# Nanobody mutations at the surface of a YwqK family antitoxin

The surface this nanobody covers is made mostly of β-strands, with aromatic and aliphatic side chains lying among charged ones. It belongs to a YwqK family antitoxin from an unclassified Pedobacter. All structures and binding effects described here are computed, not measured.

Target sequence: MRFKYIIGLLFSILLIYSCKSGSYRTEYYPTGEKFEYGKVINGKREGKWLSWYENGNKLGEFFFHDGKEEGLSKQWFKNGKVHVLANYKGGKFVDTLKFFFSDGHLNSIEYFTPEGVREGQFTIWHENGNISQVGYYLKGKKNGEWKTYFETGKLKSVSHYKFGEKTGDWITYSSDGKIIGETHH

Starting nanobody: EVQLVESGGGLVQPGGSLRLSCAASGFDFVYYYMAWFRQAPGKEREFVAESDRHLSSKYGASVVGRFTMSRDDSKNTVYLQMNSLRAEDTAVYYCAARRILSPSGRYDYWGQGTLVTVSS

Folding the sequences together gives this model.
């Protein structure tokens, strides 16, 4: 049997692993800097897990129960600003999922039911803070009116869905507001 | 079992276009960033594009402005529209997936690849 390829980030790892209840594990970059840290119980991640960029800045904070994501997980850009806020229950998204641009402005927000089904308003912003897209999910499927916008804030398109199926008139606009496309579903 | 299956590769003339697809199964698609990589003969694997789930994709410098990535969560599928193809775009193109909030940025899953040949 040939050597399996070694991922170039990890060439000399000493893992202190216990088969007993509760042992902490640290993984390192090939340069010796901490990569991730947390507790393992019976081969599964448990409790708070931390990760870092190679320069030592925070990359992420995660929570696990029985190997599945639980609670509020966070990830940061290398510049220290928040990138992702994700609420988990049993490894599924619940409540809100938020993404941010690296300058700190909100990029997107999505909503999930307690059962992990995407439901509620869906919003994406342009980097300049103007809305890029807005619509609604019902039981995991697009439903109702969906709009997109140019960076100027002007309407770019209008679409309609009924429980994931395209319906109604779908209209696209030029940047100066003229209709340039129309499809009926 | 996780599978990523690329399709749409083939032979094309310089300046032409191709559209690649990658169908994903065996994992919860909404929890993953999807990406394209390529590997030309005798070269290292190169990042091509990654979807940020909002159609604001990141692109490698060699393809920016010519390639467009898109994603359809309802079909568990990502696409790579390749325009203005050049001889140096000849490569095997791979679909890859990494979990949102992956600490290392490591891609957990890889497809088998689809060959794109740009022949003058």
């Amino acid at each position: 049997m040939r050597f399996k390829y070694i991922i170039g980030l990890l060439f000399s790892i000493l893992l202190i692993y216990s088969c007993k209840s509760g042992s902490y594990r640290t993984e390192y970059y090939p340069t010796g800097e901490k990569f991730e840290y947390g507790k393992v119980i019976n081969g599964k991640r448990e409790g708070k897990w931390l990760s870092w960029y190679e320069n030592g800045n925070k990359l992420g904070e995660f929570f696990f129960h029985d190997g599945k994501e639980e609670g509020l997980s966070k990830q940061w850009f290398k510049n220290g600003k928040v990138h992702v806020l994700a609420n988990y229950k049993g490894g599924k998204f619940v409540d809100t999922l938020k993404f941010f641009f690296s300058d700190g402005h909100l990029n997107s927000i999505e909503y999930f039911t307690p059962e992990g089904v995407r439901e509620g308003q869906f919003t994406i912003w342009h980097e300049n803070g103007n809305i890029s897209q807005v619509g609604y999910y019902l039981k995991g499927k697009k439903n109702g009116e969906w709009k997109t916008y140019f960076e100027t804030g002007k309407l770019k398109s209008v679409s309609h869905y009924k429980f994931g199926e395209k319906t109604g008139d779908w209209i696209t606009y030029s940047s100066d507001g003229k209709i340039i496309g129309e499809t009926h579903h | 079992e996780v599978q990523l299956v690329e399709s749409g590769g083939g032979l094309v003339q310089p300046g032409g276009s191709l559209r690649l697809s990658c169908a994903a199964s065996g994992f919860d698609f909404v929890y993953y960033y999807m990406a394209w990589f390529r590997q030309a003969p005798g070269k290292e694997r190169e990042f091509v594009a990654e979807s940020d789930r909002h159609l604001s994709s990141k692109y490698g410098a060699s393809v920016v402005g010519r390639f467009t990535m898109s994603r359809d969560d309802s079909k568990n599928t990502v696409y790579l529209q390749m325009n203005s193809l050049r001889a140096e775009d000849t490569a095997v193109y791979y679909c890859a997936a990494r979990r949102i909030l992956s600490p290392s940025g490591r891609y957990d899953y890889w497809g088998q690849g689809t060959l794109v040949t740009v022949s003058s």

Numbering is sequential along each chain and follows no antibody scheme. The nanobody reaches the target with all three binding loops, CDR1 to CDR3. Each mutant is made from, and compared with, the best design so far, called the parent.

## I100R and P103L

In the parent's CDR3, I100 rests against target F99, and P103 against target F62. The predicted verdict on this mutant is an impaired binder, so the parent stays.

No reliable pose emerges. Placing a charge beside an aromatic ring may be costly, but the two mutations cannot be judged separately here.

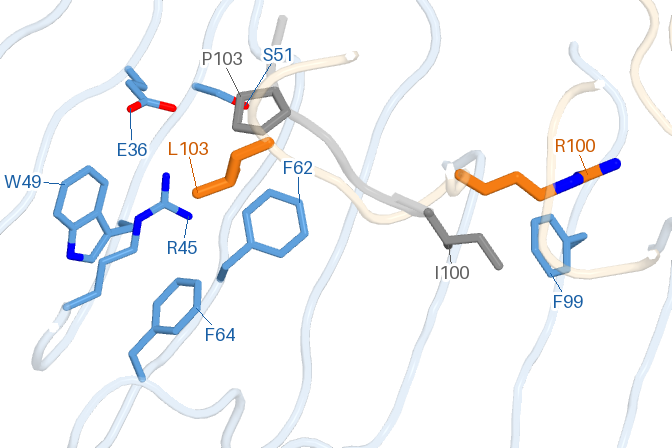
P103L and I100R, with old side chains gray, new ones orange and target residues, including W49, F62 and F99, blue. Each close-up shows one of several predicted models, with close polar atoms joined by dashes; some don't hold up in repeat predictions, and the text doesn't count them.

## Y31R and R106N

Y31 in CDR1 lies against target K92 and F93 and hydrogen-bonds to the F93 backbone, while R106 in CDR3 has no steady partner. The mutant is predicted to bind more loosely and is dropped.

Its placement is uncertain. Losing the tyrosine's contacts is one plausible cause.

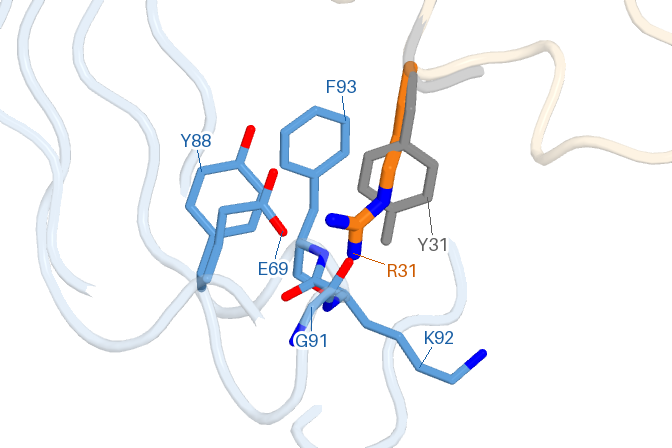
Y31R laid onto the parent's pose, near target E69, K92 and F93.

## R99M and I100P

In CDR3, R99 forms a salt bridge with target E69, and I100 touches target F99. Modelled engagement of the target wanes, and the parent is kept.

The new contacts cannot be assigned. Methionine cannot form a salt bridge and proline restricts the backbone, so either could be responsible.

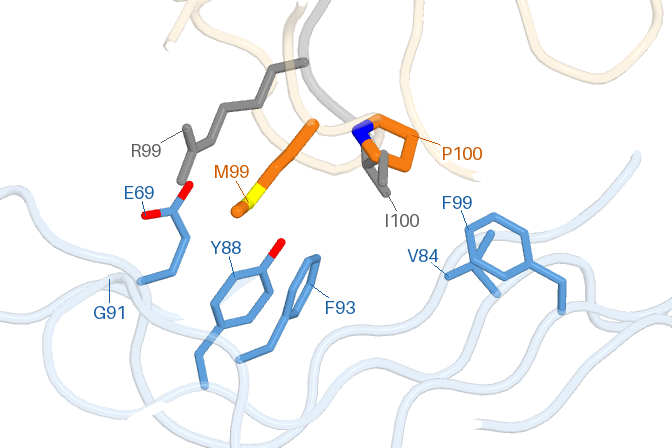
R99M and I100P with target E69, F93 and F99.

## R53V and P103W

R53 in CDR2 leans on target F99 and pairs with E110, close to the like charge of target R118. Binder P103 contacts target F62. The prediction is a poorer binder, and neither mutation is kept.

There is no dependable pose to inspect. Valine gives up the charge pair, and tryptophan may be too bulky for its site.

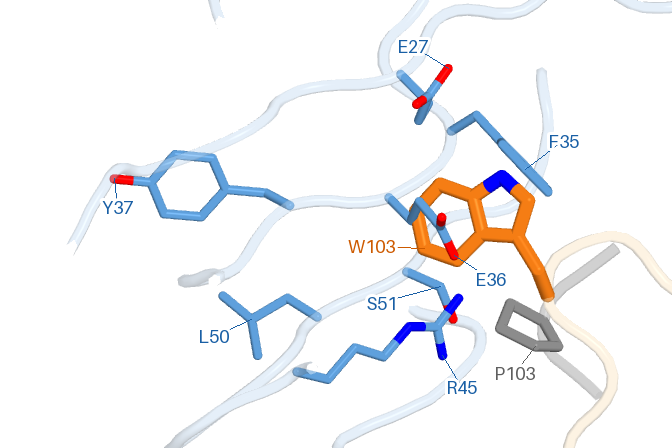
P103W laid onto the parent's pose, near target F35, E36 and L50.

## Y31D and L101I

Binder Y31 sits on target K92 and F93. L101 in CDR3 nestles among target F62, Q75, V84, A86 and Y88. Computed binding is looser, so the parent stands.

The mutant cannot be placed confidently. Aspartate removes an aromatic ring, while isoleucine branches nearer the backbone than leucine and may fit this largely hydrophobic patch less well.

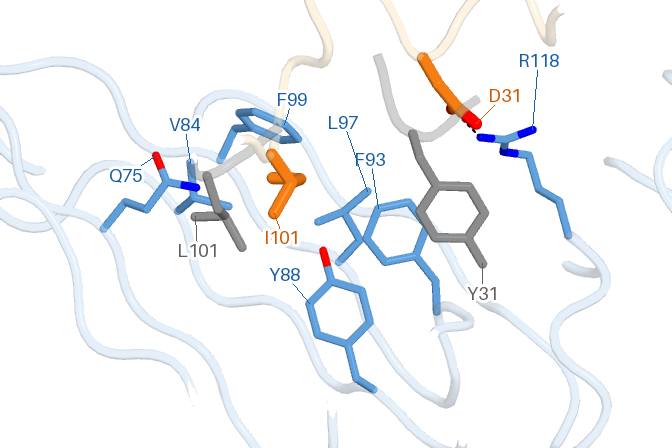
L101I and Y31D with target V84, Y88 and F93.

## L101I and S104D

Binder L101 occupies the patch around target V84, and S104, also in CDR3, touches target F35. Predicted engagement weakens, and the pair is set aside.

Again the pose is unresolved. Two losses sharing L101I cast suspicion on it, though each includes a new aspartate that could also be to blame.

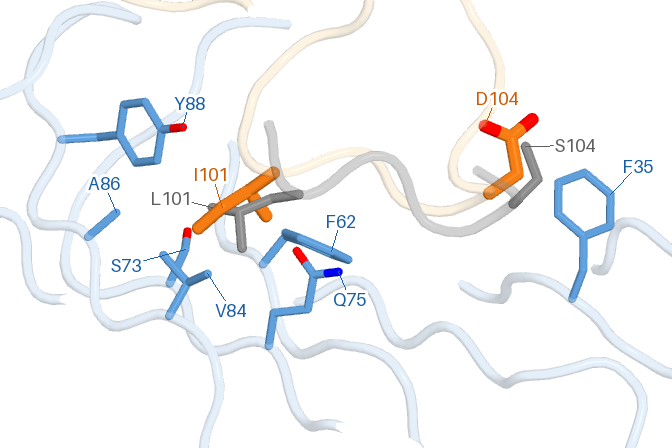
L101I and S104D with target F35, F62 and V84.

## Y31R and S104A

These mutations replace the binder's ring beside target K92 and F93 and its serine beside target F35. The computed verdict is an impaired binder, leaving the parent in place.

No trustworthy contacts are available. Y31R is a suspect, having appeared in two weaker mutants, but neither isolates it.

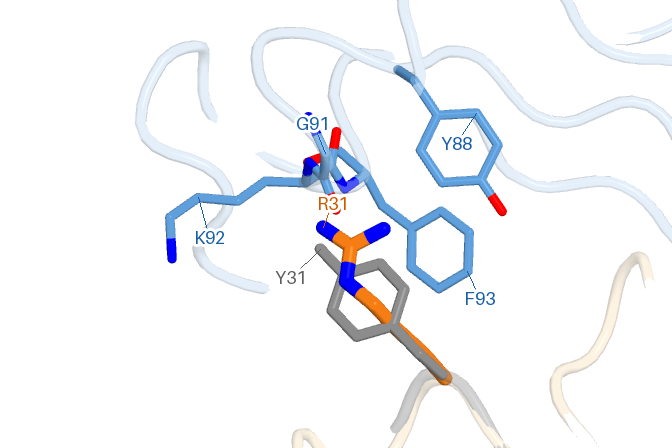
Y31R laid onto the parent's pose, near target Y88, K92 and F93.

## Y31W and S102Q

Binder Y31 hydrogen-bonds to the backbone of target F93, while S102 in CDR3 only grazes target Q75. The mutant is expected to hold the target less tightly and is discarded.

Its geometry is uncertain. The larger ring may not substitute for tyrosine, or glutamine may crowd CDR3.

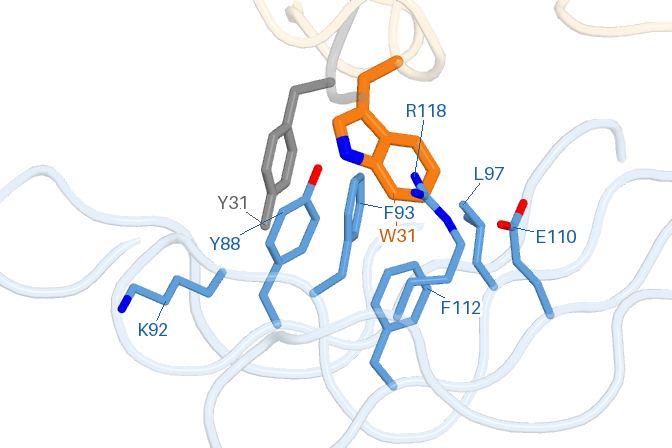
Y31W with target K92, F93 and F112.

## Y31F and L101F

Binder Y31, beside target F93, loses its hydroxyl, and binder L101, against target V84 and Y88, becomes aromatic. Engagement declines in the model, so the starting design remains the parent.

Without a credible pose, a lost hydrogen bond and an overfilled patch are both possible explanations.

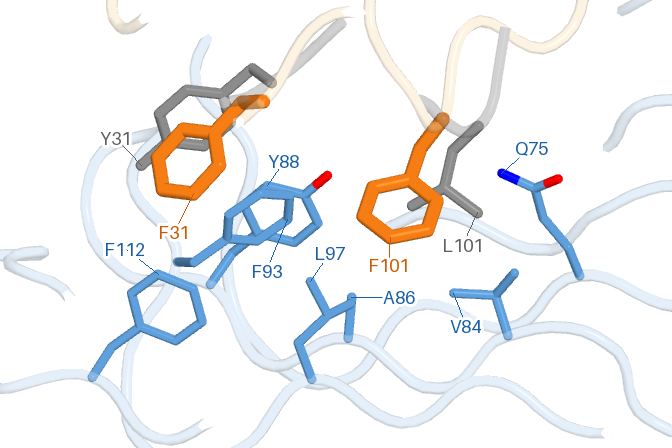
L101F and Y31F with target V84, Y88 and F93.

## P103L

Binder P103 contacts only target F62. Here the predicted verdict is an improved binder, and P103L is carried forward.

L103 keeps target F62, adds E36, W49, L50 and S51, and makes a backbone hydrogen bond to S51. Binder S102 also gains a backbone hydrogen bond to target Q75. Leucine probably helps by reaching more surface and freeing the backbone from proline's ring. The earlier loss with I100R and P103L now points toward I100R.

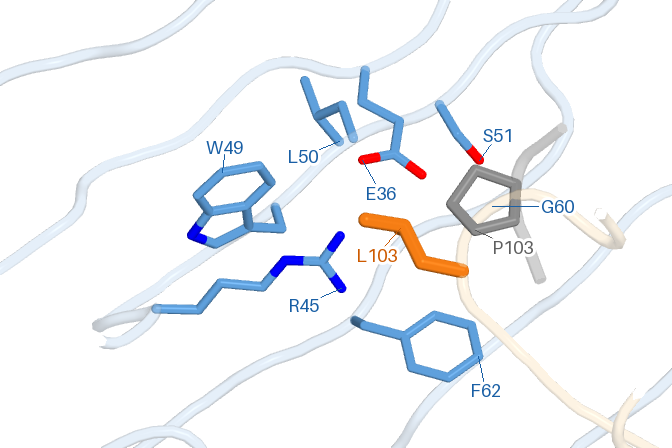
P103L with target E36, W49, L50, S51 and F62.

## H54F and L55G

In the new parent's CDR2, H54 touches target I124, and L55 has no lasting contact. The mutant is predicted to bind more tightly and becomes the parent.

F54 lies against target F122 and I124, while G55 remains without a partner. Elsewhere, binder R106 gains a salt bridge to target E36, near the like charge of target R45. Phenylalanine plausibly suits its nonpolar neighbours better than histidine, although glycine may contribute through loop shape.

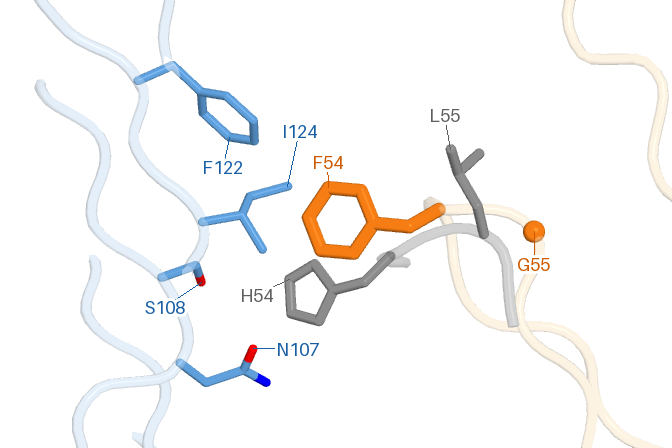
H54F and L55G with target N107, F122 and I124.

## S102G

Binder S102 makes a backbone hydrogen bond to target Q75. Modelled engagement wanes, so serine stays.

G102 makes the same bond, so the contacts do not explain the loss. Added loop flexibility is one possibility.

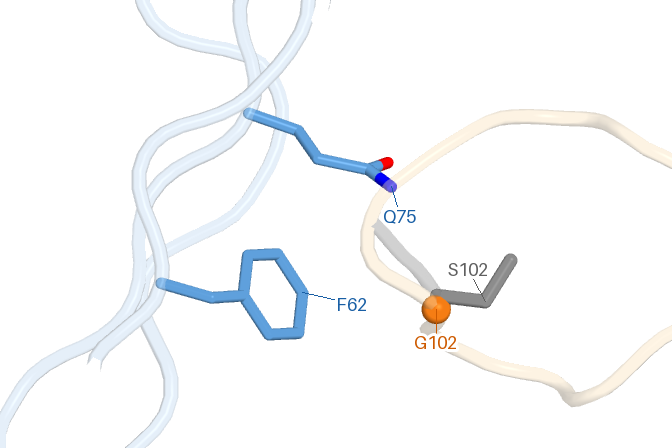
S102G with target F62 and Q75.

## S56K and G105L

S56 in CDR2 has no stable contact, and G105 in CDR3 just brushes target Q75. The prediction is a better binder, and both mutations are retained.

K56 forms a salt bridge with target E127, and L105 meets target L59. Binder R53 and F54 gain packing against target F99, and F54 also against target N107. Binder L101 loses a contact with target F93, and binder R106 leaves target E36 and R45. Either the new charge pair or the added hydrophobic contact could drive the gain.

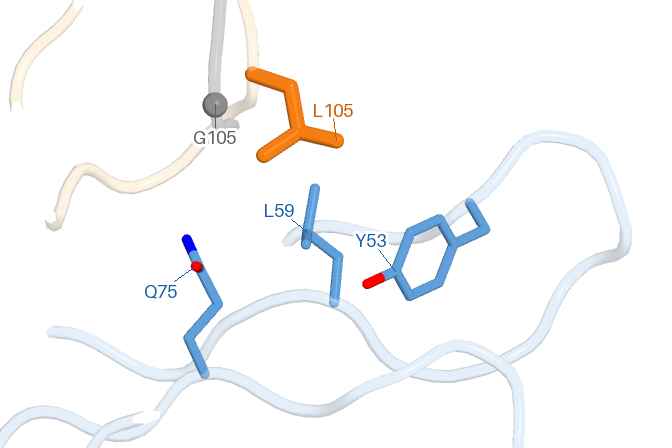
G105L with target Y53, L59 and Q75.

## L103D

Binder L103 lies against target E36, W49, L50, S51 and F62. The mutant is predicted to bind far more loosely, and leucine is kept.

D103 retains the contact with target F62 and the backbone bond to S51, and even pairs with target R45. However, it gives up the other packing and sits near the negative target E36. Binder R106 switches from target E27 to E36, near R45, and binder L101 gains target A86. Lost packing and charge repulsion probably outweigh the new salt bridges.

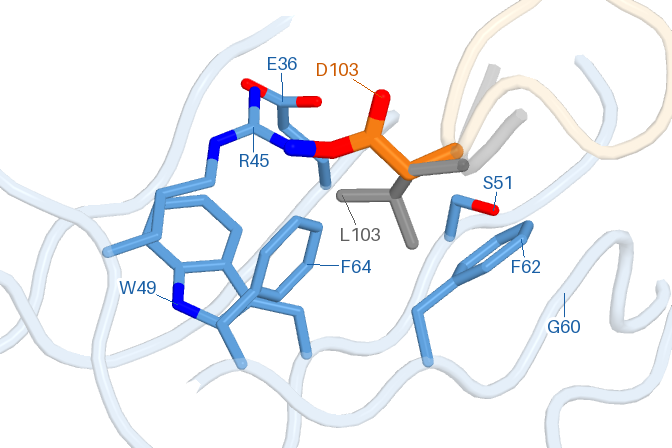
L103D with target E36, R45, W49 and F62.

## R53V and I100Y

Binder R53 and I100 both touch target F99, and R53 also pairs with target E110. Computed engagement falls sharply, and the parent stands.

V53 makes no steady contact, whereas Y100 spreads over target F93, L97 and F99. Other CDR3 residues gain contacts, but binder Y31 loses target F112 and binder F54 loses target N107. Both mutants containing R53V fare worse, suggesting that the arginine matters, although neither tests it alone.

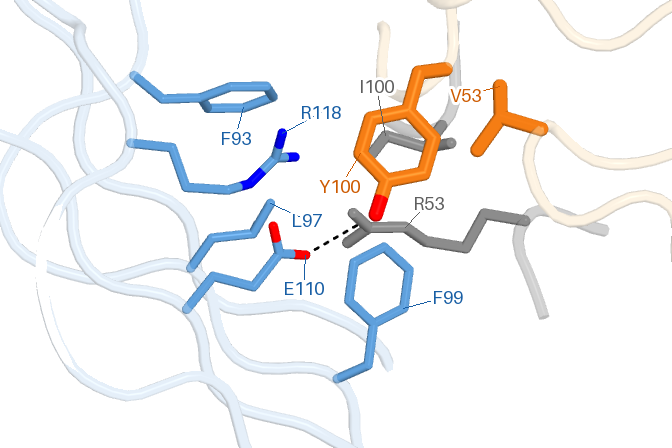
I100Y and R53V with target F93, L97, F99 and E110.

## The final design

The best design carries H54F, L55G, S56K, P103L and G105L. Its predicted binding is far better than that of the starting nanobody, and its interface is modelled with moderate confidence.

Final nanobody: EVQLVESGGGLVQPGGSLRLSCAASGFDFVYYYMAWFRQAPGKEREFVAESDRFGKSKYGASVVGRFTMSRDDSKNTVYLQMNSLRAEDTAVYYCAARRILSLSLRYDYWGQGTLVTVSS

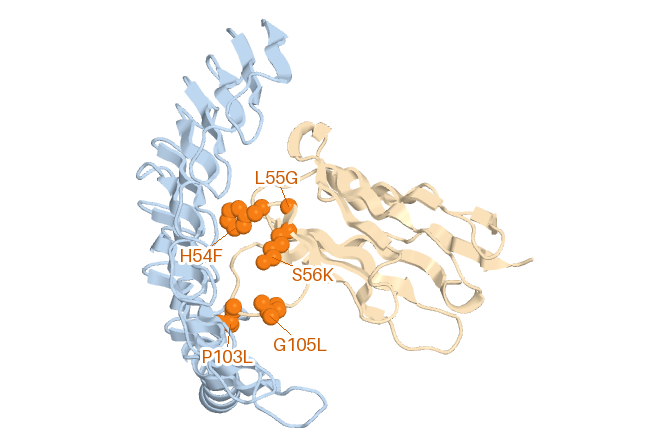
The final complex, with the target pale blue, the binder pale orange and side chains that differ from the start as orange spheres.

## What this target wants from a binder

The predictions favor hydrophobic side chains on the target's strands, supported by positive charges facing its glutamates. The clearest case is leucine at binder position 103, against target W49, L50 and F62. Binder I100 and L101 cover more nonpolar surface, as do F54 and L105, each introduced with a partner mutation. Binder R53, K56, R99 and R106 pair with target E110, E127, E69 and E27, respectively. Binder Y31 ends up against target F93, F112 and R118, hydrogen-bonding to E110 and R118.

The predictions argue directly against aspartate at binder position 103 and glycine at 102. Less directly, because the evidence comes from paired mutations, they favor keeping the binder's Y31, R53, R99, I100 and L101, even over chemically similar replacements at 31 and 101.